Interviewer: The target is a DUF86 domain-containing protein from Actinomycetota: MTASRDDRLRRRLRDLQRFADDAAYTVELGAAAYLEDSSYGRVLRNNGRHIVVQVATVVEKLPPEFKAEYPDVDWVAIGRMRNLIAHHYDNVDDRLVFAALQRRIPALIERLFRDNGAS

The starting nanobody, numbered sequentially along its chain, is: DVQLVESGGGLVQPGGSLRLSCVASGFTVSSHWMGWVRQAPGKGLEWVSDILPSGRTLYADSVKGRFAISRDNAKNTLYLQMNRLKPEDTAVYYCARHSFSKWGPDTVDIEIAGQGTQVTVSS

In silico complex, binder last:
Amino acid sequence: MTASRDDRLRRRLRDLQRFADDAAYTVELGAAAYLEDSSYGRVLRNNGRHIVVQVATVVEKLPPEFKAEYPDVDWVAIGRMRNLIAHHYDNVDDRLVFAALQRRIPALIERLFRDNGAS
Amino acid sequence: DVQLVESGGGLVQPGGSLRLSCVASGFTVSSHWMGWVRQAPGKGLEWVSDILPSGRTLYADSVKGRFAISRDNAKNTLYLQMNRLKPEDTAVYYCARHSFSKWGPDTVDIEIAGQGTQVTVSS
């Protein structure tokens, strides 16, 4: 047991950045390919859904006191999106998943990393 | 009092250009997730472009390469440069401040918007 609580928080924030990079790469492949009725489109959509699940999983592990510093972030809504993907797959609108990759994940990372001085 | 006022819309031929402006009061645009959304006749709101506090820009696929969002922090003003306009770009364009808090099924997260400016692309 060698990692401190601060080290775990930094690791989780780095994981979020890596998932945001994955989201950006997926978005660069384009909405047309992502939404295409094909095996290729299905692979991209499975990947995009998994990225959202990864983000939500890391967010769940963030300390409550850290999340309390960002009351403008709807932490509960992030978990609801993961639960929809995990339990109600036939109700998932993949256009909304693509929008999360394209807009919401970059905006979240921007919000969290602007306050570099947070302990 | 928080307010957004759009201007610069008008009638333009296909292939033409327009520059929209959005003057903000009551808050600082550079500190917020800002963007443009549009509403074509009889349709719902459609996201167009964002500019994040860092200056990073994001675009819908339908406008990427043709539209450019920017801001002038000294004037507290947001811009949308629209080039190579097409008839399908015809809409009321709204400047918007988005919420970081919305992760629901809605693709458009408007916290505050202006009254809009009409863009009509027609021969």

Designer: All structures and outcomes here are computed predictions, untested by experiment.

Interviewer: Does the nanobody's Thr107Arg variant gain or lose affinity?

Designer: It is predicted to lose affinity. Thr107 rests against target Leu96 and Ala99 and has a backbone hydrogen bond to target Arg103. Arginine may fit that small hydrophobic patch poorly, but the variant has no reliable placement to confirm this.

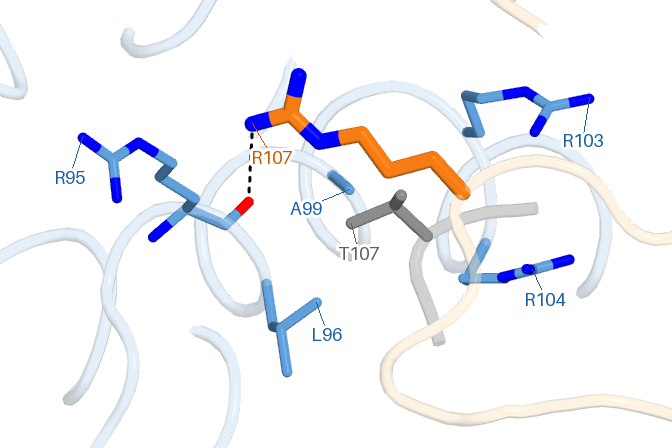
Thr107Arg, with the old side chain gray, the new one orange, and target residues including Leu96, Ala99 and Arg103 blue. Each close-up shows one of several predicted models, with close polar atoms joined by dashes; a bond that most other predictions lack is treated as absent in the text.

Interviewer: True or false: Gly104Asn favors binding relative to the parent sequence, our best design so far.

Designer: False; it is expected to disfavor binding. Gly104 only grazes target Arg104, and with asparagine the binding arrangement becomes uncertain. That faint contact doesn't explain the loss.

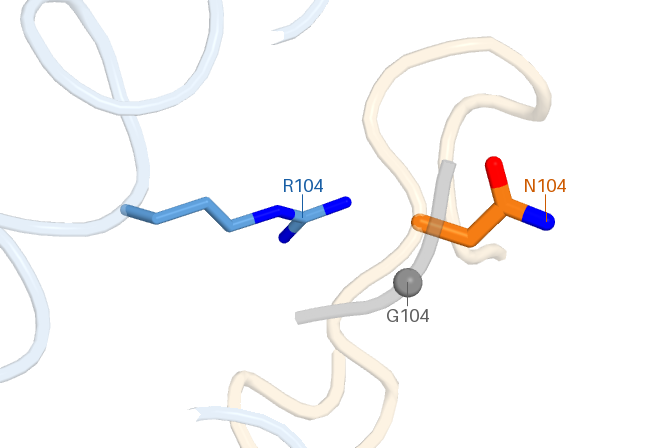
Gly104Asn beside target Arg104.

Interviewer: Up, down or flat: how does Trp33Phe affect binding?

Designer: Flat, by prediction. Tryptophan lies against target Arg103 and Ala107, while the smaller ring keeps only Ala107. Nearby shifts may compensate, such as binder Phe100 reaching target Val73. Trp33 stays.

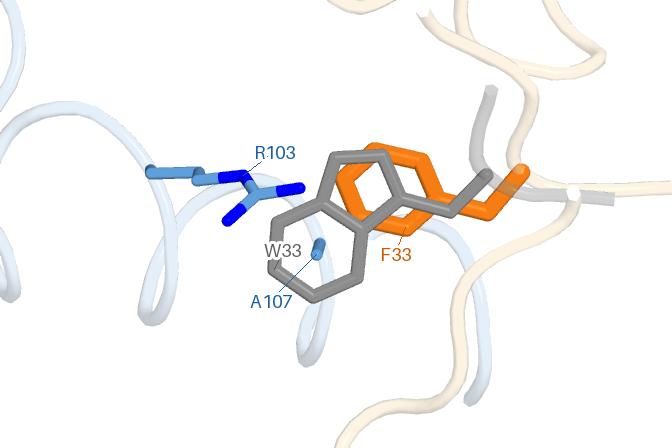
Trp33Phe with target Arg103 and Ala107.

Interviewer: Would Thr107Asp tighten or loosen the grip?

Designer: Loosen it, as modelled, leaving no dependable pose. A short carboxylate is costly to strip of water, which may matter where threonine touches target Leu96 and Ala99.

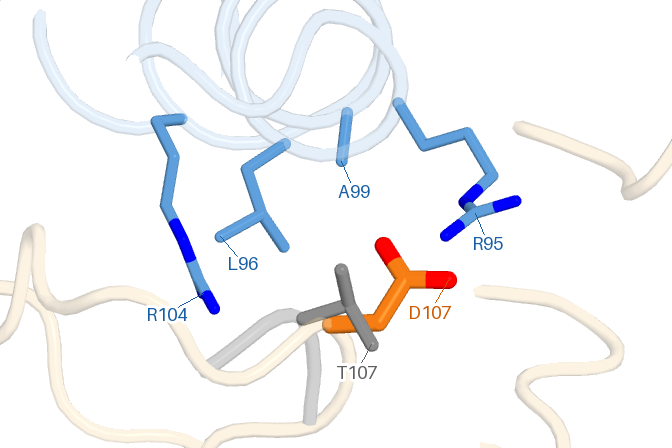
Thr107Asp near target Arg95, Leu96 and Ala99.

Interviewer: Should Ser31Glu, Ser54Ala and Trp103Phe together bind worse than the parent sequence?

Designer: Yes, the prediction is worse, with the placement unresolved. In the parent sequence, Ser31 brushes target Arg114, Ser54 hydrogen bonds to target Glu110, and Trp103 nestles among target Ala77, Ile78, Arg104 and Ile105. Losing a hydroxyl or shrinking the ring could each hurt, but this variant cannot separate the substitutions.

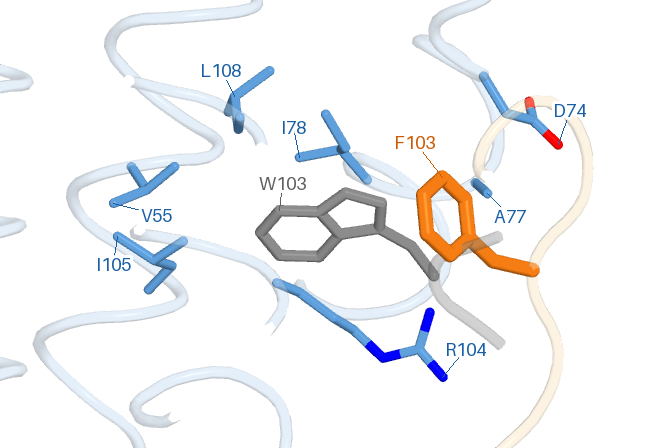
Trp103Phe from this variant, overlaid on the parent pose near target Ala77, Ile78 and Ile105.

Interviewer: Does Trp103Phe alone gain or lose affinity?

Designer: It loses predicted affinity, again without a trustworthy pose. This substitution is therefore harmful by itself, probably because phenylalanine fills the largely hydrophobic pocket less completely than tryptophan.

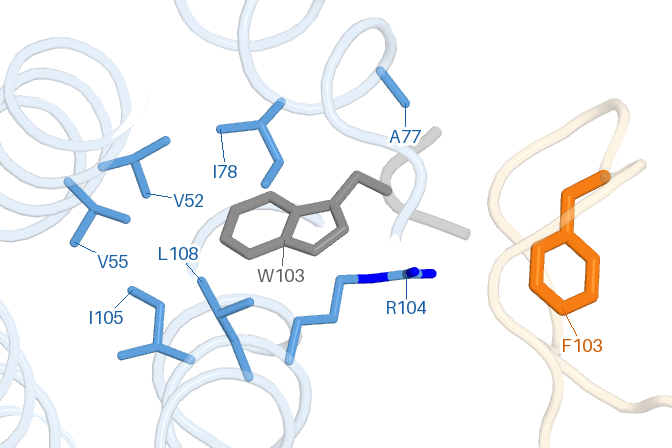
Trp103Phe overlaid on the parent pose, among target Val52, Ile78, Ile105 and Leu108.

Interviewer: True or false: Phe100Glu favors binding.

Designer: False; computed binding weakens, and the pose is uncertain. Phe100 lies against target Ala107 and Arg111. Glutamate could in principle pair with that arginine, but the ring's broad surface seems more valuable.

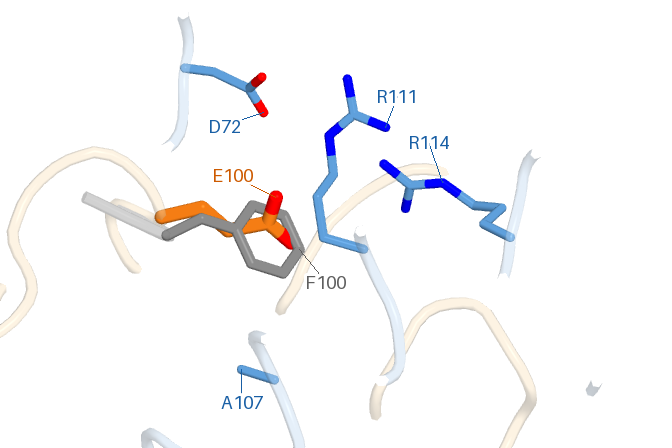
Phe100Glu with target Asp72, Ala107, Arg111 and Arg114.

Interviewer: Up, down or flat for Phe100Tyr?

Designer: Up, in the prediction. Tyrosine keeps target Ala107 and Arg111 and adds target Asp72 and Val73. Its hydroxyl apparently extends the ring's reach from the helix to that loop. This becomes the parent sequence.

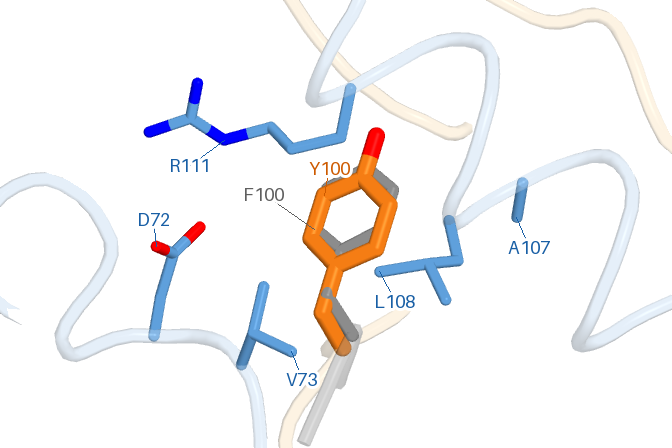
Phe100Tyr with target Asp72, Val73, Ala107 and Arg111.

Interviewer: Would Gly104Phe tighten or loosen the grip?

Designer: Neither, the prediction suggests. Glycine hardly reaches target Leu96, whereas phenylalanine meets target Met81, Leu96 and Val97. There is evidently room for a ring, but the extra contact brings no clear benefit, so Gly104 stays.

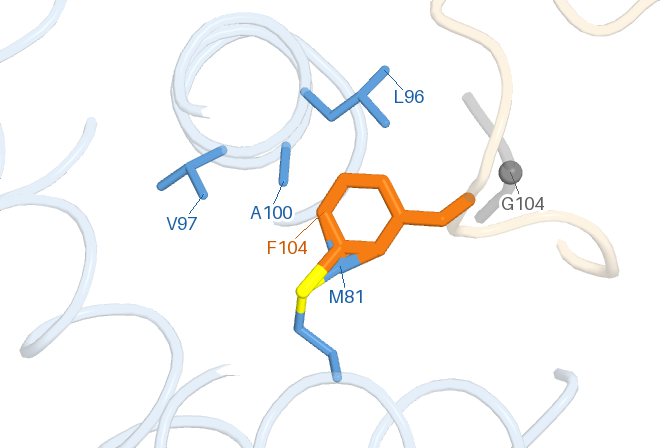
Gly104Phe beside target Met81, Leu96 and Val97.

Interviewer: Should Lys102Asn bind worse than the parent sequence?

Designer: No, it is expected to bind about the same. Both residues make a backbone hydrogen bond to target Arg104, so the side chain seems to matter little in this arrangement. Lys102 is kept.

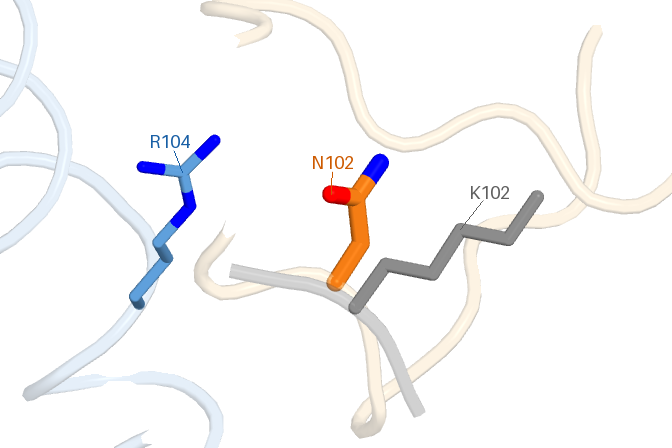
Lys102Asn beside target Arg104.

Interviewer: Does Tyr100Val gain or lose affinity?

Designer: It loses a great deal of predicted affinity, and no convincing pose remains. Short, branched valine presumably cannot span the gap from target Asp72 and Val73 to target Ala107 and Arg111 as tyrosine does.

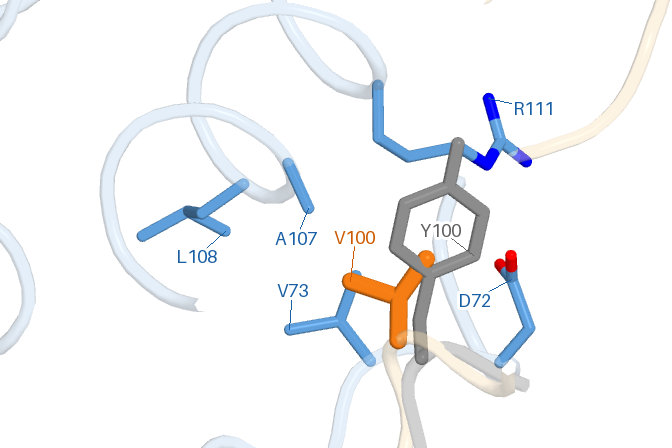
Tyr100Val with target Asp72, Val73, Ala107 and Arg111.

Interviewer: True or false: combining Pro53Gly, Tyr100Arg and Gly104Met favors binding.

Designer: False; modelled binding is weaker, and the nanobody sits differently. Proline's packing against target Arg114 fades to glancing contact, Arg100 leaves tyrosine's site for target Gln17, and Met104 finds no lasting partner. No single substitution can be blamed.

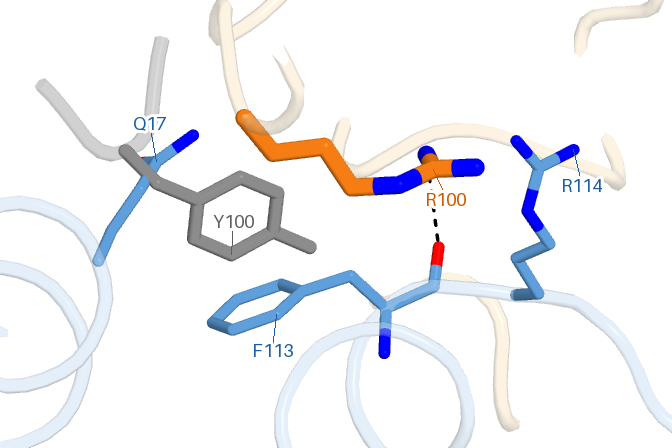
Tyr100Arg, with the parent binder overlaid on the new pose, and target Gln17, Phe113 and Arg114.

Interviewer: Up, down or flat for Ser31Asn, Ser101Gly and Thr107Leu together?

Designer: Predicted binding goes up. Leu107 packs against target Leu96, and its backbone hydrogen bond goes to target Arg103, where threonine's goes to target Arg104 in the parent sequence. Binder positions 31 and 101 give up backbone hydrogen bonds to target Arg114 and Asp72, respectively.

Meanwhile, Tyr100 trades packing against target Asp72 for a backbone-to-backbone bond with target Asp74, Trp103 reaches target Met81, and Gly104 bonds to target Arg104. Glycine's flexibility may let the loop resettle, though the credit belongs to the set. All three carry forward.

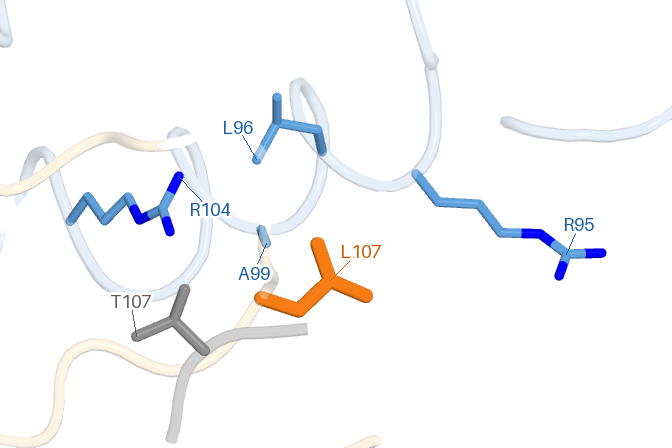
Thr107Leu near target Arg95, Leu96, Ala99 and Arg104.

Interviewer: Would Trp33Gln, Tyr100Glu and Asp106Arg tighten or loosen the grip?

Designer: Loosen it greatly, by prediction. Trp33 covers target Arg103, Arg104 and Ala107, a surface glutamine only skims. Glu100 gains a salt bridge to target Arg114, but loses tyrosine's contacts and sits near the like charge of target Asp72. Binder position 106 keeps its backbone bond to target Arg104. Lost aromatic packing and repulsion are plausible causes, though neither is isolated.

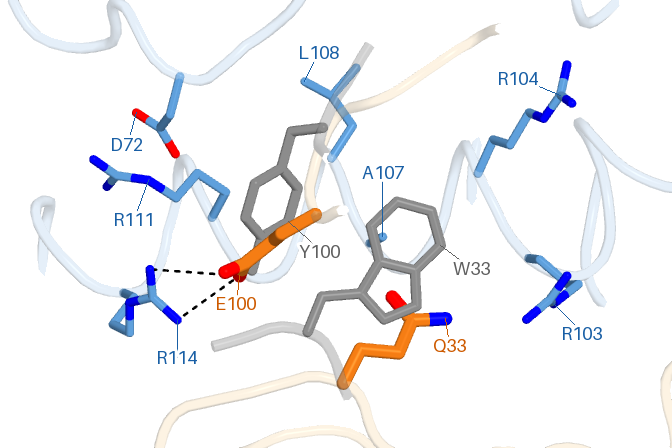
Tyr100Glu and Trp33Gln with target Asp72, Arg103, Ala107 and Arg114.

Interviewer: Should Leu107Lys bind worse than the parent sequence?

Designer: No, it is predicted to bind better. Lysine gives up leucine's contacts with target Leu96 and Arg103 and has no consistent partner. Elsewhere, binder Asp61 and Pro105 gain hydrogen bonds to target Gln102 and Arg104, respectively, while binder Trp103 loses its packing against that arginine. The benefit may be indirect, since lysine's own contacts don't explain it. This is the new parent sequence.

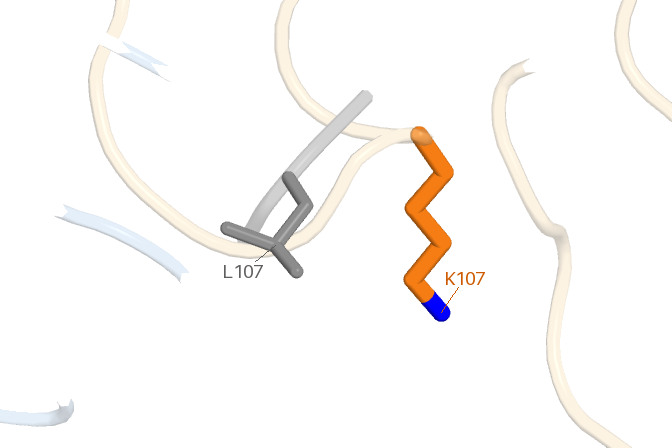
Leu107Lys, with the earlier binder overlaid on the new pose and no target residue near enough to draw.

Interviewer: Does Tyr100Trp gain or lose affinity?

Designer: Computed affinity falls sharply. Tryptophan keeps target Ala107 and Arg111 and adds target Glu110, but loses target Val73 and the backbone bond to target Asp74. Binder Lys102 also loses its salt bridge to that aspartate. The larger ring seems to hold the helix at the loop's expense.

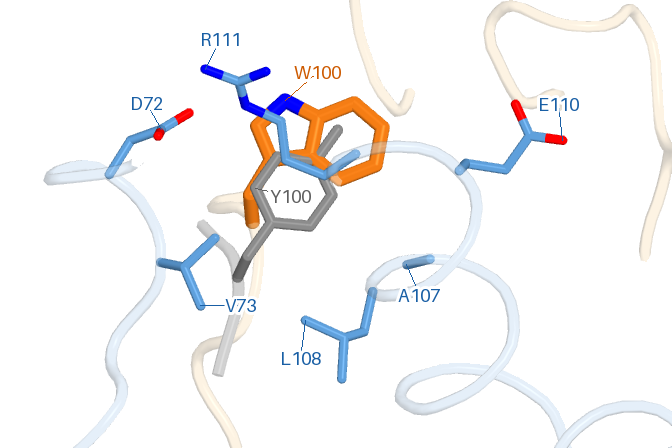
Tyr100Trp with target Val73, Ala107, Glu110 and Arg111.

Interviewer: True or false: Lys102Asn favors binding in the current parent sequence.

Designer: False; it is predicted to disfavor binding strongly. Lys102 now forms a salt bridge with target Asp74, which neutral asparagine replaces with a backbone bond to target Arg104. Binder Leu58 and Asp61 also lose contacts with target Arg103 and Gln102. A previously harmless substitution becomes costly, probably because lysine's charge now has a partner.

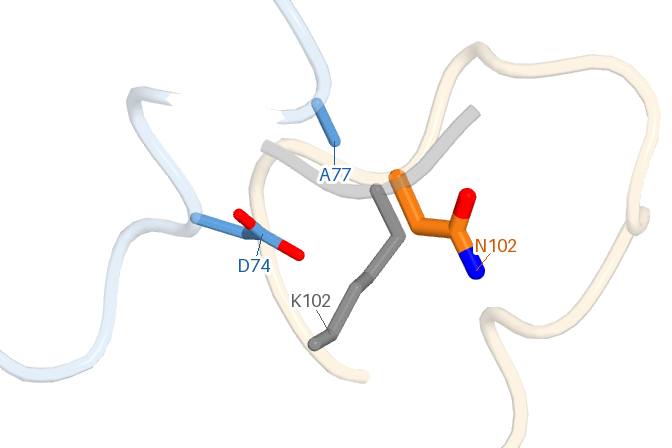
Lys102Asn near target Asp74 and Ala77.

Interviewer: Which design is best overall?

Designer: The one carrying Ser31Asn, Phe100Tyr, Ser101Gly and Thr107Lys, predicted to bind far better than the start: DVQLVESGGGLVQPGGSLRLSCVASGFTVSNHWMGWVRQAPGKGLEWVSDILPSGRTLYADSVKGRFAISRDNAKNTLYLQMNRLKPEDTAVYYCARHSYGKWGPDKVDIEIAGQGTQVTVSS

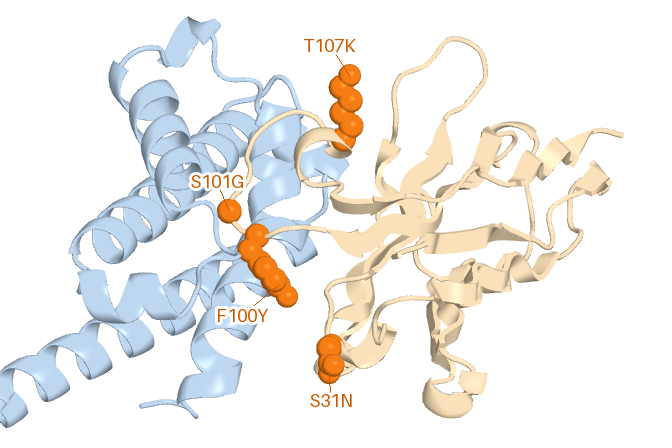
The final complex, with the target pale blue, the binder pale orange and the side chains that differ from the start as orange spheres.

Interviewer: What does this target want from a binder?

Designer: The predictions favor tyrosine at binder position 100, linking the target helix at Ala107 and Arg111 to the target loop at Val73 and Asp74. Phenylalanine does less well, and glutamate, valine and tryptophan are best avoided. They also favor tryptophan at binder position 103, finally seated against target Val52, Met81 and Ala100, and lysine at binder position 102 when it can reach target Asp74.

Around these, binder Asp50 and Asp109 supply negative charge for target Arg103 and Arg104, and binder Ser54 hydrogen bonds to target Glu110, although no variant isolates their contributions. Binder position 33 accepts tryptophan or phenylalanine, and position 104 accepts glycine or phenylalanine but fares worse with asparagine.

At binder position 107, lysine is favored in the later loop, while arginine and aspartate hurt in the starting one. No simple charge rule covers that, so each substitution needs judging in the sequence that will carry it.